Designing a nanobody against an antibiotic biosynthesis monooxygenase

The target is an antibiotic biosynthesis monooxygenase from Gammaproteobacteria, or possibly one domain of it: MSFWTMLMIKPQDGNGEAAAQAHIKRRCVEEAAETIPGFLHGETMLSAEDPDLFCVMCTWVDEAAYKEWQNSPVRAKQSEDLADVITGEIKTLSFNSIHTVAPTRD

The starting nanobody is: QVQLQESGGGLVQAGGSLRLSCAASGNISSNDFLGWYRQAPGKEREFVAGIARGSTYYADSVKGRFTISRDNAKNTVYLQMNSLKPEDTAVYYCAAVEADRYTRYWGQGTQVTVSS

Modelled complex:
Amino acid sequence: MSFWTMLMIKPQDGNGEAAAQAHIKRRCVEEAAETIPGFLHGETMLSAEDPDLFCVMCTWVDEAAYKEWQNSPVRAKQSEDLADVITGEIKTLSFNSIHTVAPTRD
Amino acid sequence: QVQLQESGGGLVQAGGSLRLSCAASGNISSNDFLGWYRQAPGKEREFVAGIARGSTYYADSVKGRFTISRDNAKNTVYLQMNSLKPEDTAVYYCAAVEADRYTRYWGQGTQVTVSS
């Protein structure tokens, strides 16, 4: 069963799109994909309800793949490079996938 | 909630050595980025060296002369500075960034002065 993570960021300066673009420009999600064989998918999303909030959602083959990312110095270096560029309220949530549905369309 | 306390600064002659220490307290782990910055009078604060999970990073101006290391049991990062030059004179600041938190914490700094 896949493992899902959500990095939720609400920048202190109230500009979620600018912060998301800085994160994209730094290639943070691309580096996770390049570094961790168990990385599956990543997406950077702006909240439809709160223009100051963005989320990076990633999926991993299992929790061990995500732990490998957490232990990577690549992840720590990204945070160093984005320090003082991205600020504010930050929350990380993680989930085990237990049911998956895709349409069966012809 | 990370606090950083530097020590080991002082006056040393060119060509000499000095070892800086930074004790970290609070919620910091081996996965976080710890490092050293410096600021000379009239200049901007600049990166010197950093460490995360055993990987080390150095500014070009200090490569081969400075060595960063970390003692996880003591939660302390060290900067061994060899072959010191007058250009290394600055206030040296310990810094920490929690991974995926992007907030940088600073120590109060320690003065390093290298005389000719």
């Amino acid at each position: 069963m896949s493992f899902w993570t959500m990095l939720m960021i609400k920048p202190q300066d109230g500009n979620g799109e600018a912060a998301a673009q800085a994160h994209i420009k730094r290639r943070c999600v691309e580096e996770a994909a390049e570094t961790i064989p168990g990385f599956l998918h990543g997406e950077t999303m702006l909240s439809a309800e709160d223009p100051d909030l963005f989320c990076v959602m990633c999926t991993w083959v299992d929790e061990a793949a995500y732990k490998e990312w957490q232990n990577s110095p690549v992840r720590a270096k990204q945070s160093e490079d984005l320090a003082d560029v991205i600020t504010g309220e930050i929350k990380t949530l993680s989930f085990n996938s237990i049911h998956t549905v895709a349409p069966t369309r012809d | 909630q990370v606090q950083l306390q530097e020590s080991g600064g002082g006056l040393v002659q060119a060509g000499g050595s000095l070892r800086l220490s930074c004790a970290a307290s609070g919620n910091i782990s081996s996965n976080d980025f710890l490092g050293w910055y410096r600021q000379a009078p009239g200049k901007e604060r600049e990166f010197v060296a950093g460490i995360a999970r055993g990987s080390t990073y150095y500014a070009d101006s200090v490569k081969g002369r400075f060595t960063i290391s970390r003692d996880n049991a003591k939660n302390t990062v060290y900067l061994q500075m060899n072959s010191l030059k007058p250009e290394d004179t600055a206030v040296y600041y310990c810094a920490a960034v929690e991974a995926d938190r992007y907030t940088r914490y600073w120590g109060q700094g320690t003065q390093v002065t290298v005389s000719s």

The site is mostly helical, comprising target H23 and much of the stretch from Q70 to D84, alongside strand residues L7, I9 and I90 and loop residue I86. All structures and binding effects described here are computed, not measured. Numbering runs sequentially along each chain, without an antibody scheme. Each step makes one or two swaps in the parent, the best design so far.

Problem: What happens with F33->L in CDR1 and R104->Q in CDR3?

Solution: The pair is computed to be highly unfavorable. In the parent, binder F33 lies against target A76, K77 and E80, while binder R104 forms salt bridges with target E80 and D84 and touches A83. The variant has no reliable pose, and either the lost ring or the lost charge could be responsible.

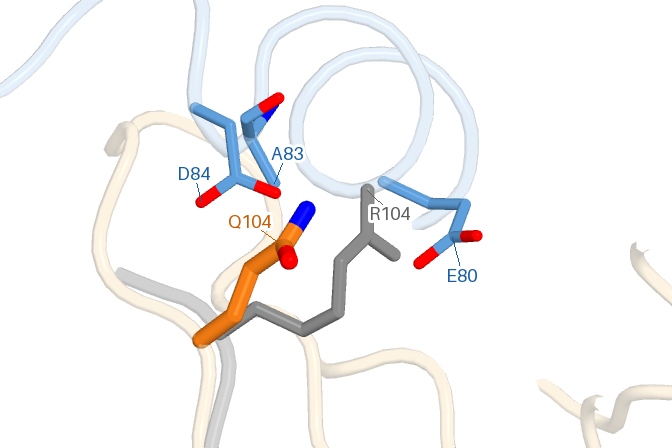
R104->Q overlaid on the parent's pose near target E80, A83 and D84, with the old side chain gray, the new one orange and target residues blue. The close-ups each come from a single predicted structure, whose polar contacts are dashed; the text counts only contacts that most of the models share.

Problem: How does R101->Y in CDR3 fare?

Solution: This variant is expected to be a far weaker binder. The arginine donates a hydrogen bond to the backbone of target I90, and with tyrosine the nanobody cannot be placed confidently. A rigid, bulky ring may fit poorly here.

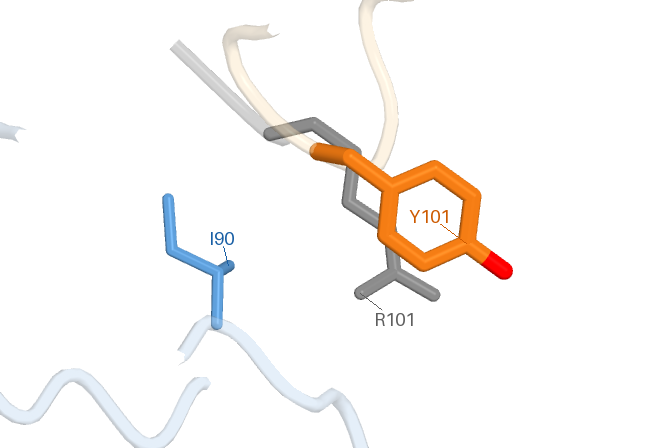
R101->Y beside target I90.

Problem: What does F33->Y in CDR1 do?

Solution: A much weaker binder is expected, and its position on the target is uncertain. Tyrosine adds only a hydroxyl, which suggests that the ring's seat against target A76, K77 and E80 has little room for a polar extension.

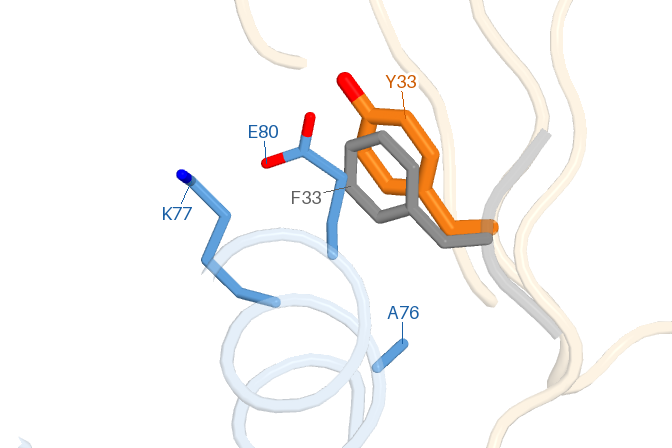
F33->Y with target A76, K77 and E80.

Problem: What follows from D100->Y and R104->H, both in CDR3?

Solution: Together they are computed to be strongly unfavorable. Binder D100 forms a salt bridge with target R75, touches L7 and hydrogen-bonds to S79 through its own backbone. Histidine at binder 104 is shorter than arginine and mostly neutral. No dependable pose emerges, plausibly because charge pairing suffers, though the swaps cannot be judged separately.

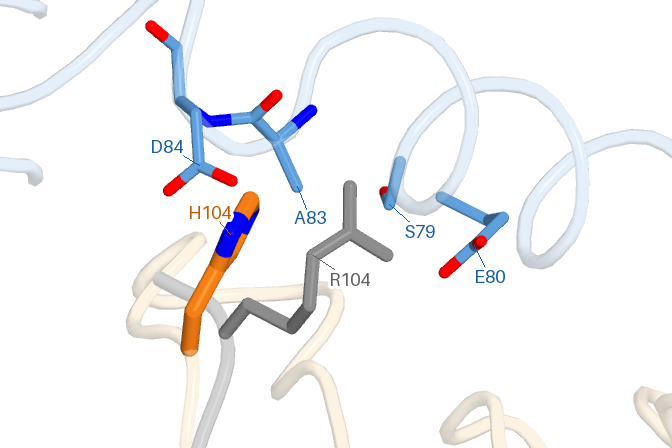
R104->H overlaid on the parent's pose near target S79, E80, A83 and D84.

Problem: What is the effect of Y102->W in CDR3?

Solution: The variant is expected to be a stronger binder and becomes the parent. Tyrosine contacts target S79, L82, I86 and I90. Tryptophan keeps these and also reaches L7, I9, H23 and A83, so its larger ring probably fills this mostly hydrophobic patch better. That apparently outweighs losses elsewhere: binder N31's hydrogen bond to the target Q70 backbone, and the contacts of binder A52 and D100 with target P73 and L7, respectively.

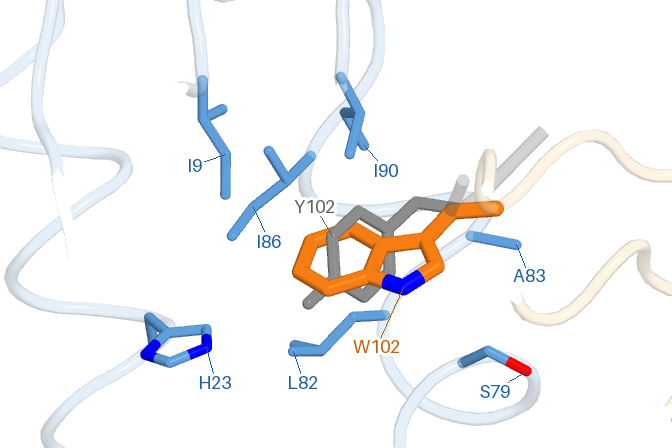
Y102->W among target I9, H23, L82, I86 and I90.

Problem: How does the design respond to D100->P in CDR3?

Solution: The swap is computed to be very unfavorable. The parent's aspartate pairs with target R75, whereas the proline variant finds no convincing pose. Proline removes the charge and restricts the loop's backbone, and either could matter.

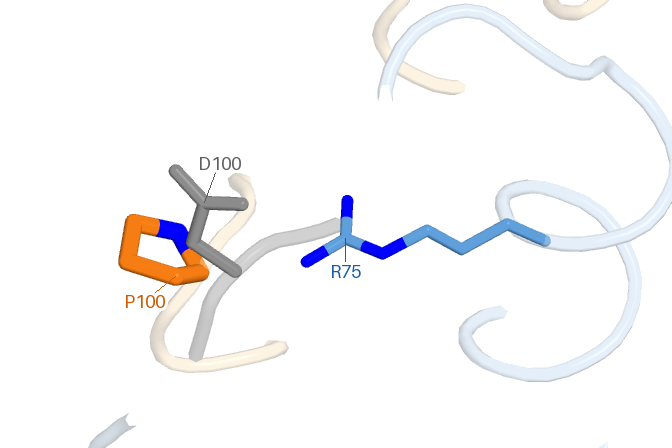
D100->P overlaid on the parent's pose beside target R75.

Problem: What about Y57->V in CDR2 with R104->K in CDR3?

Solution: This combination is expected to bind far more weakly, and its pose is unresolved. Binder Y57 rests on target K77, which valine may be too short to reach. Binder R104 bonds to target E80's backbone as well as pairing with E80 and D84; lysine keeps the charge but offers fewer hydrogen-bond donors. Either swap may be at fault.

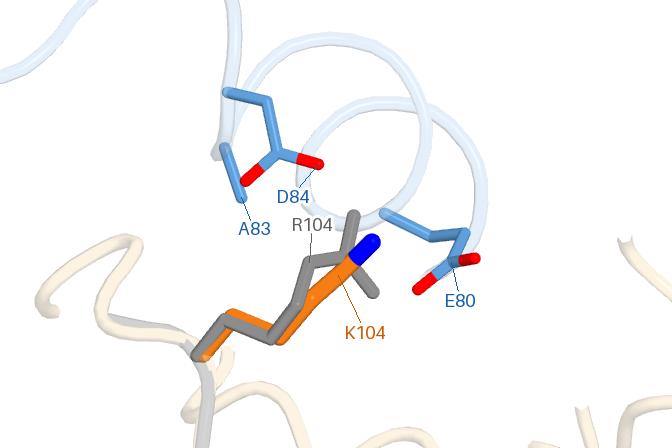
R104->K overlaid on the parent's pose near target E80, A83 and D84.

Problem: What comes of R53->L in CDR2?

Solution: It is computed to be favorable and is carried forward. Arginine lies against target N71 and P73, and leucine contacts both plus S72. A compact nonpolar side chain may suit the surface around this proline better than a long charged one. Meanwhile, binder N31 shifts its hydrogen bond from target N71 to the Q70 backbone.

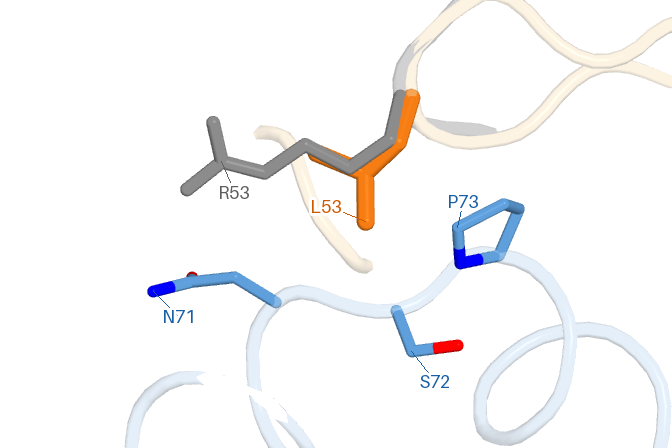
R53->L with target N71, S72 and P73.

Problem: What happens when W102->Y restores the original CDR3 residue?

Solution: A far weaker binder is expected, so tryptophan stays. Tyrosine gives up target I9, H23 and A83. It gains a backbone-to-backbone hydrogen bond with target D84, and binder F33 regains target A76, but these seem a poor exchange for tryptophan's broad coverage.

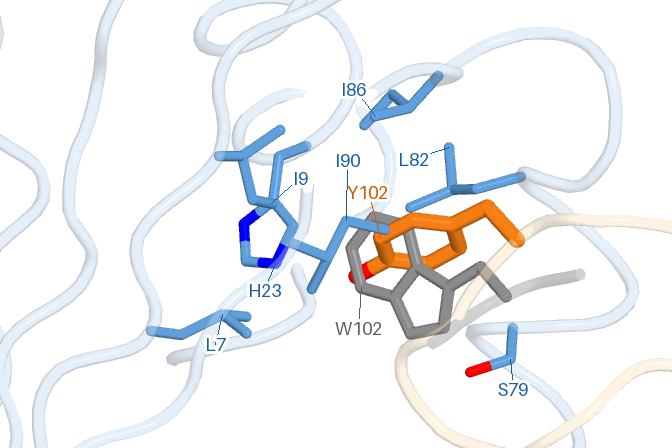
W102->Y among target I9, H23, L82, I86 and I90.

Problem: How does E98->Y in CDR3 fare?

Solution: The change is computed to be unfavorable. Both residues only graze target S79, but binder D100 loses its salt bridge to target R75 and binder W102 loses target A83. The cost is probably indirect, through a shift in the loop.

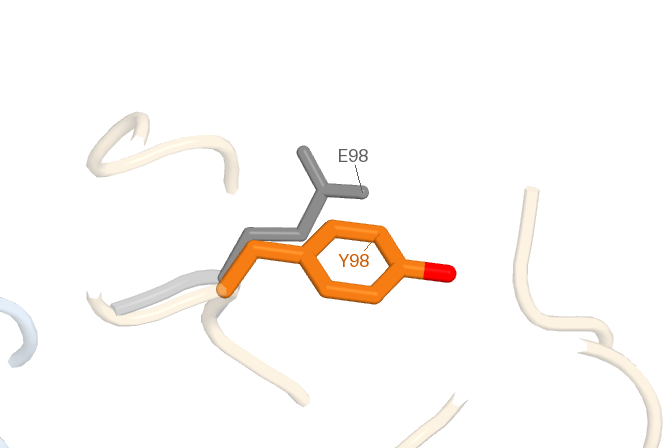
E98->Y, with no target residue close enough to draw.

Problem: What does A99->G in CDR3 do?

Solution: Predicted binding is much weaker. Alanine only brushes target R75 and S79, so contacts do not explain why the variant lacks a clear pose. Glycine may make the loop too flexible.

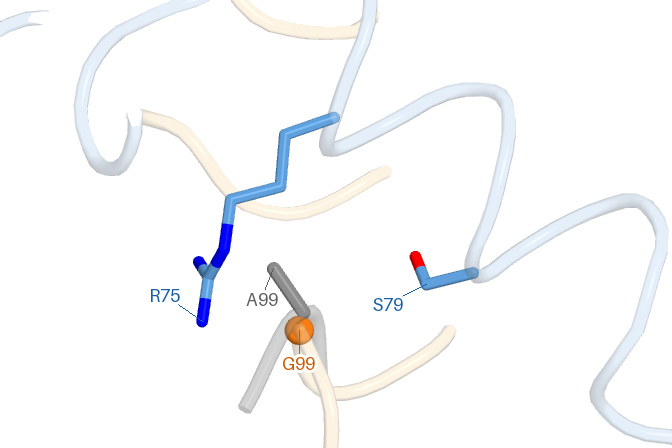
A99->G overlaid on the parent's pose near target R75 and S79.

Problem: What is the effect of N31->S in CDR1?

Solution: It is computed to be roughly neutral, and the parent is retained. Asparagine hydrogen-bonds to the backbone of target Q70, while the shorter serine merely skims Q70 and A76. That bond appears to contribute little.

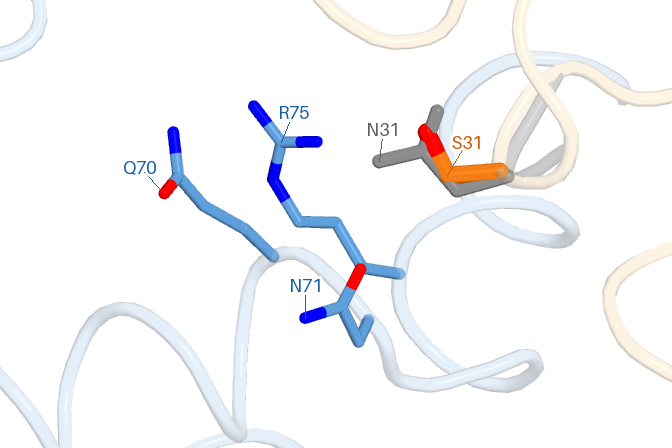
N31->S near target Q70, N71 and R75.

Problem: What follows from F33->S in CDR1?

Solution: The result is expected to be a much weaker binder, with no trustworthy pose. Serine presumably cannot replace the ring's packing against target K77 and E80. Taken with the tyrosine result, this suggests that both size and nonpolar character matter here.

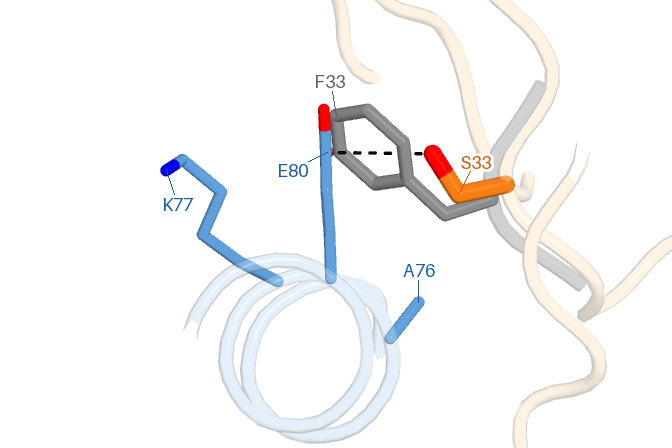
F33->S with target A76, K77 and E80.

Problem: How does the design respond to S55->P in CDR2?

Solution: This swap is computed to be strongly unfavorable. Both residues contact target P73, but binder L53 comes away from target N71 and S72. Binder N31 moves from target Q70 to N71, and binder F33 picks up target A76. Proline may reshape CDR2 at its neighbor's expense.

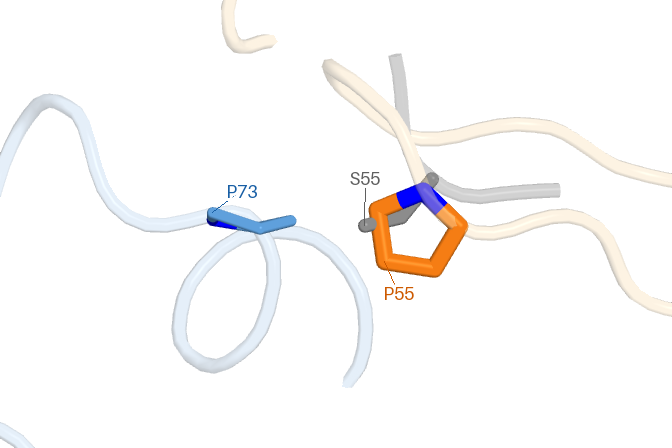
S55->P beside target P73.

Problem: What comes of A99->Q in CDR3?

Solution: A weaker binder is expected. Where alanine makes only faint contact, glutamine hydrogen-bonds to target R75 and lies against A76, which binder F33 now also touches. These gains do not explain the outcome; confining a longer side chain may cost more than it returns.

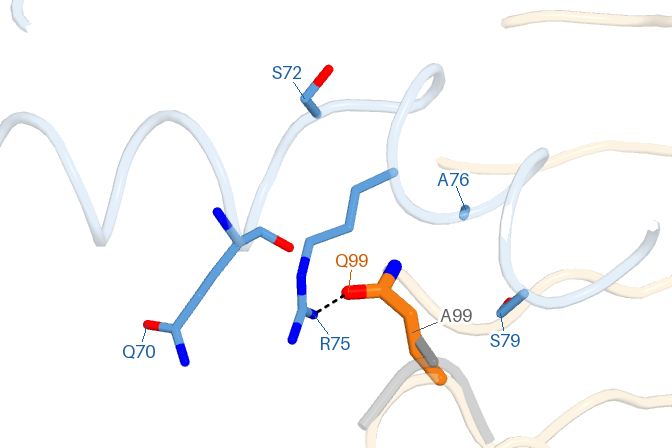
A99->Q near target R75, A76 and S79.

Problem: What about Y57->W in CDR2 with R101->S in CDR3?

Solution: The pair is computed to be favorable, and both swaps are kept. Binder W57 retains tyrosine's contact with target K77 and extends to P73, while position 101 is barely in reach of target I90 before or after. Aromatic rings often pack well against proline, which could explain the gain, but neither swap is tested alone.

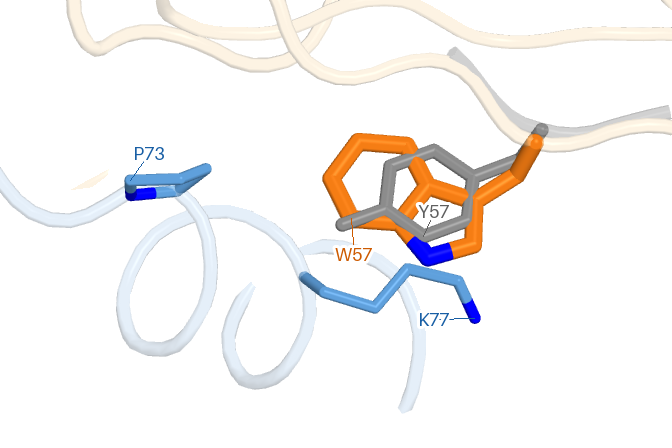
Y57->W with target P73 and K77.

Problem: What happens with V97->F and E98->D, both in CDR3?

Solution: The variant is expected to be a far weaker binder and cannot be reliably placed. Binder V97 nestles against target S79, E80 and A83, while binder E98 hardly meets target S79. Phenylalanine may crowd the helix, or the shorter acid may disturb the loop.

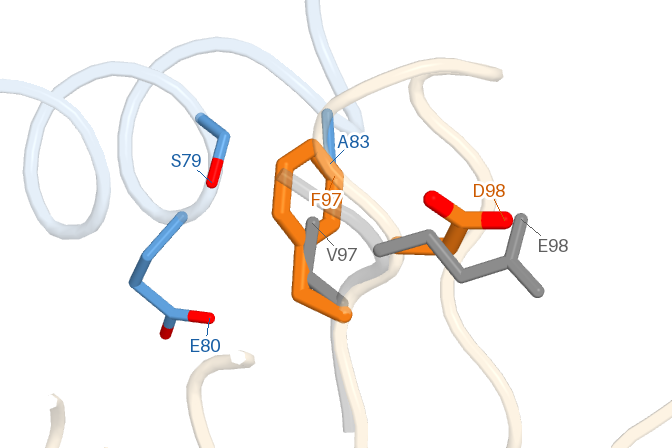
V97->F and E98->D overlaid on the parent's pose near target S79, E80 and A83.

The best design carries R53->L, Y57->W, R101->S and Y102->W. It has a confidently modelled interface and is expected to be a far stronger binder than the start: QVQLQESGGGLVQAGGSLRLSCAASGNISSNDFLGWYRQAPGKEREFVAGIALGSTWYADSVKGRFTISRDNAKNTVYLQMNSLKPEDTAVYYCAAVEADSWTRYWGQGTQVTVSS

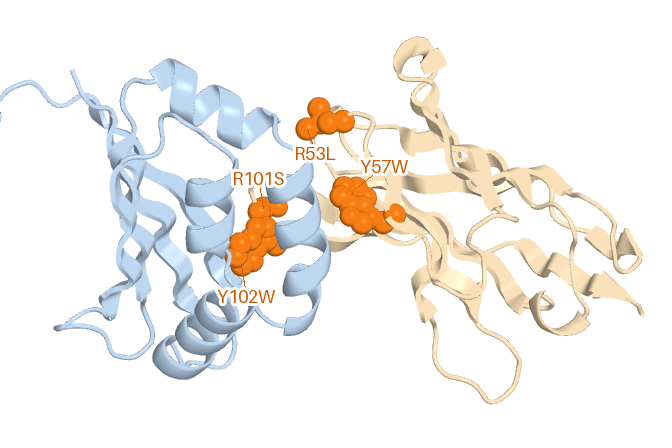
The final complex, with the target pale blue, the binder pale orange and side chains that differ from the start as orange spheres.

Against this target, the predictions favor nonpolar packing flanked by matched charges. Tryptophan at binder 102 covers the patch around target I9, L82, I86 and I90, and phenylalanine at binder 33 lies against target K77 and E80. Around target P73, they favor binder L53, S55 and W57, the last supported only together with S101. The best model also pairs binder D100 with target R75 and binder R104 with target E80 and D84, although R104 is never swapped alone. Binder V97 and framework Y37 add packing and a hydrogen bond, respectively, at target E80.

The predictions argue against replacing binder F33, disturbing those charge pairs, or placing proline at 55 or 100, tyrosine at 98 or 101, or glycine or glutamine at 99. Even CDR3 residues that scarcely touch the target can matter, and extra contacts alone do not ensure stronger predicted binding.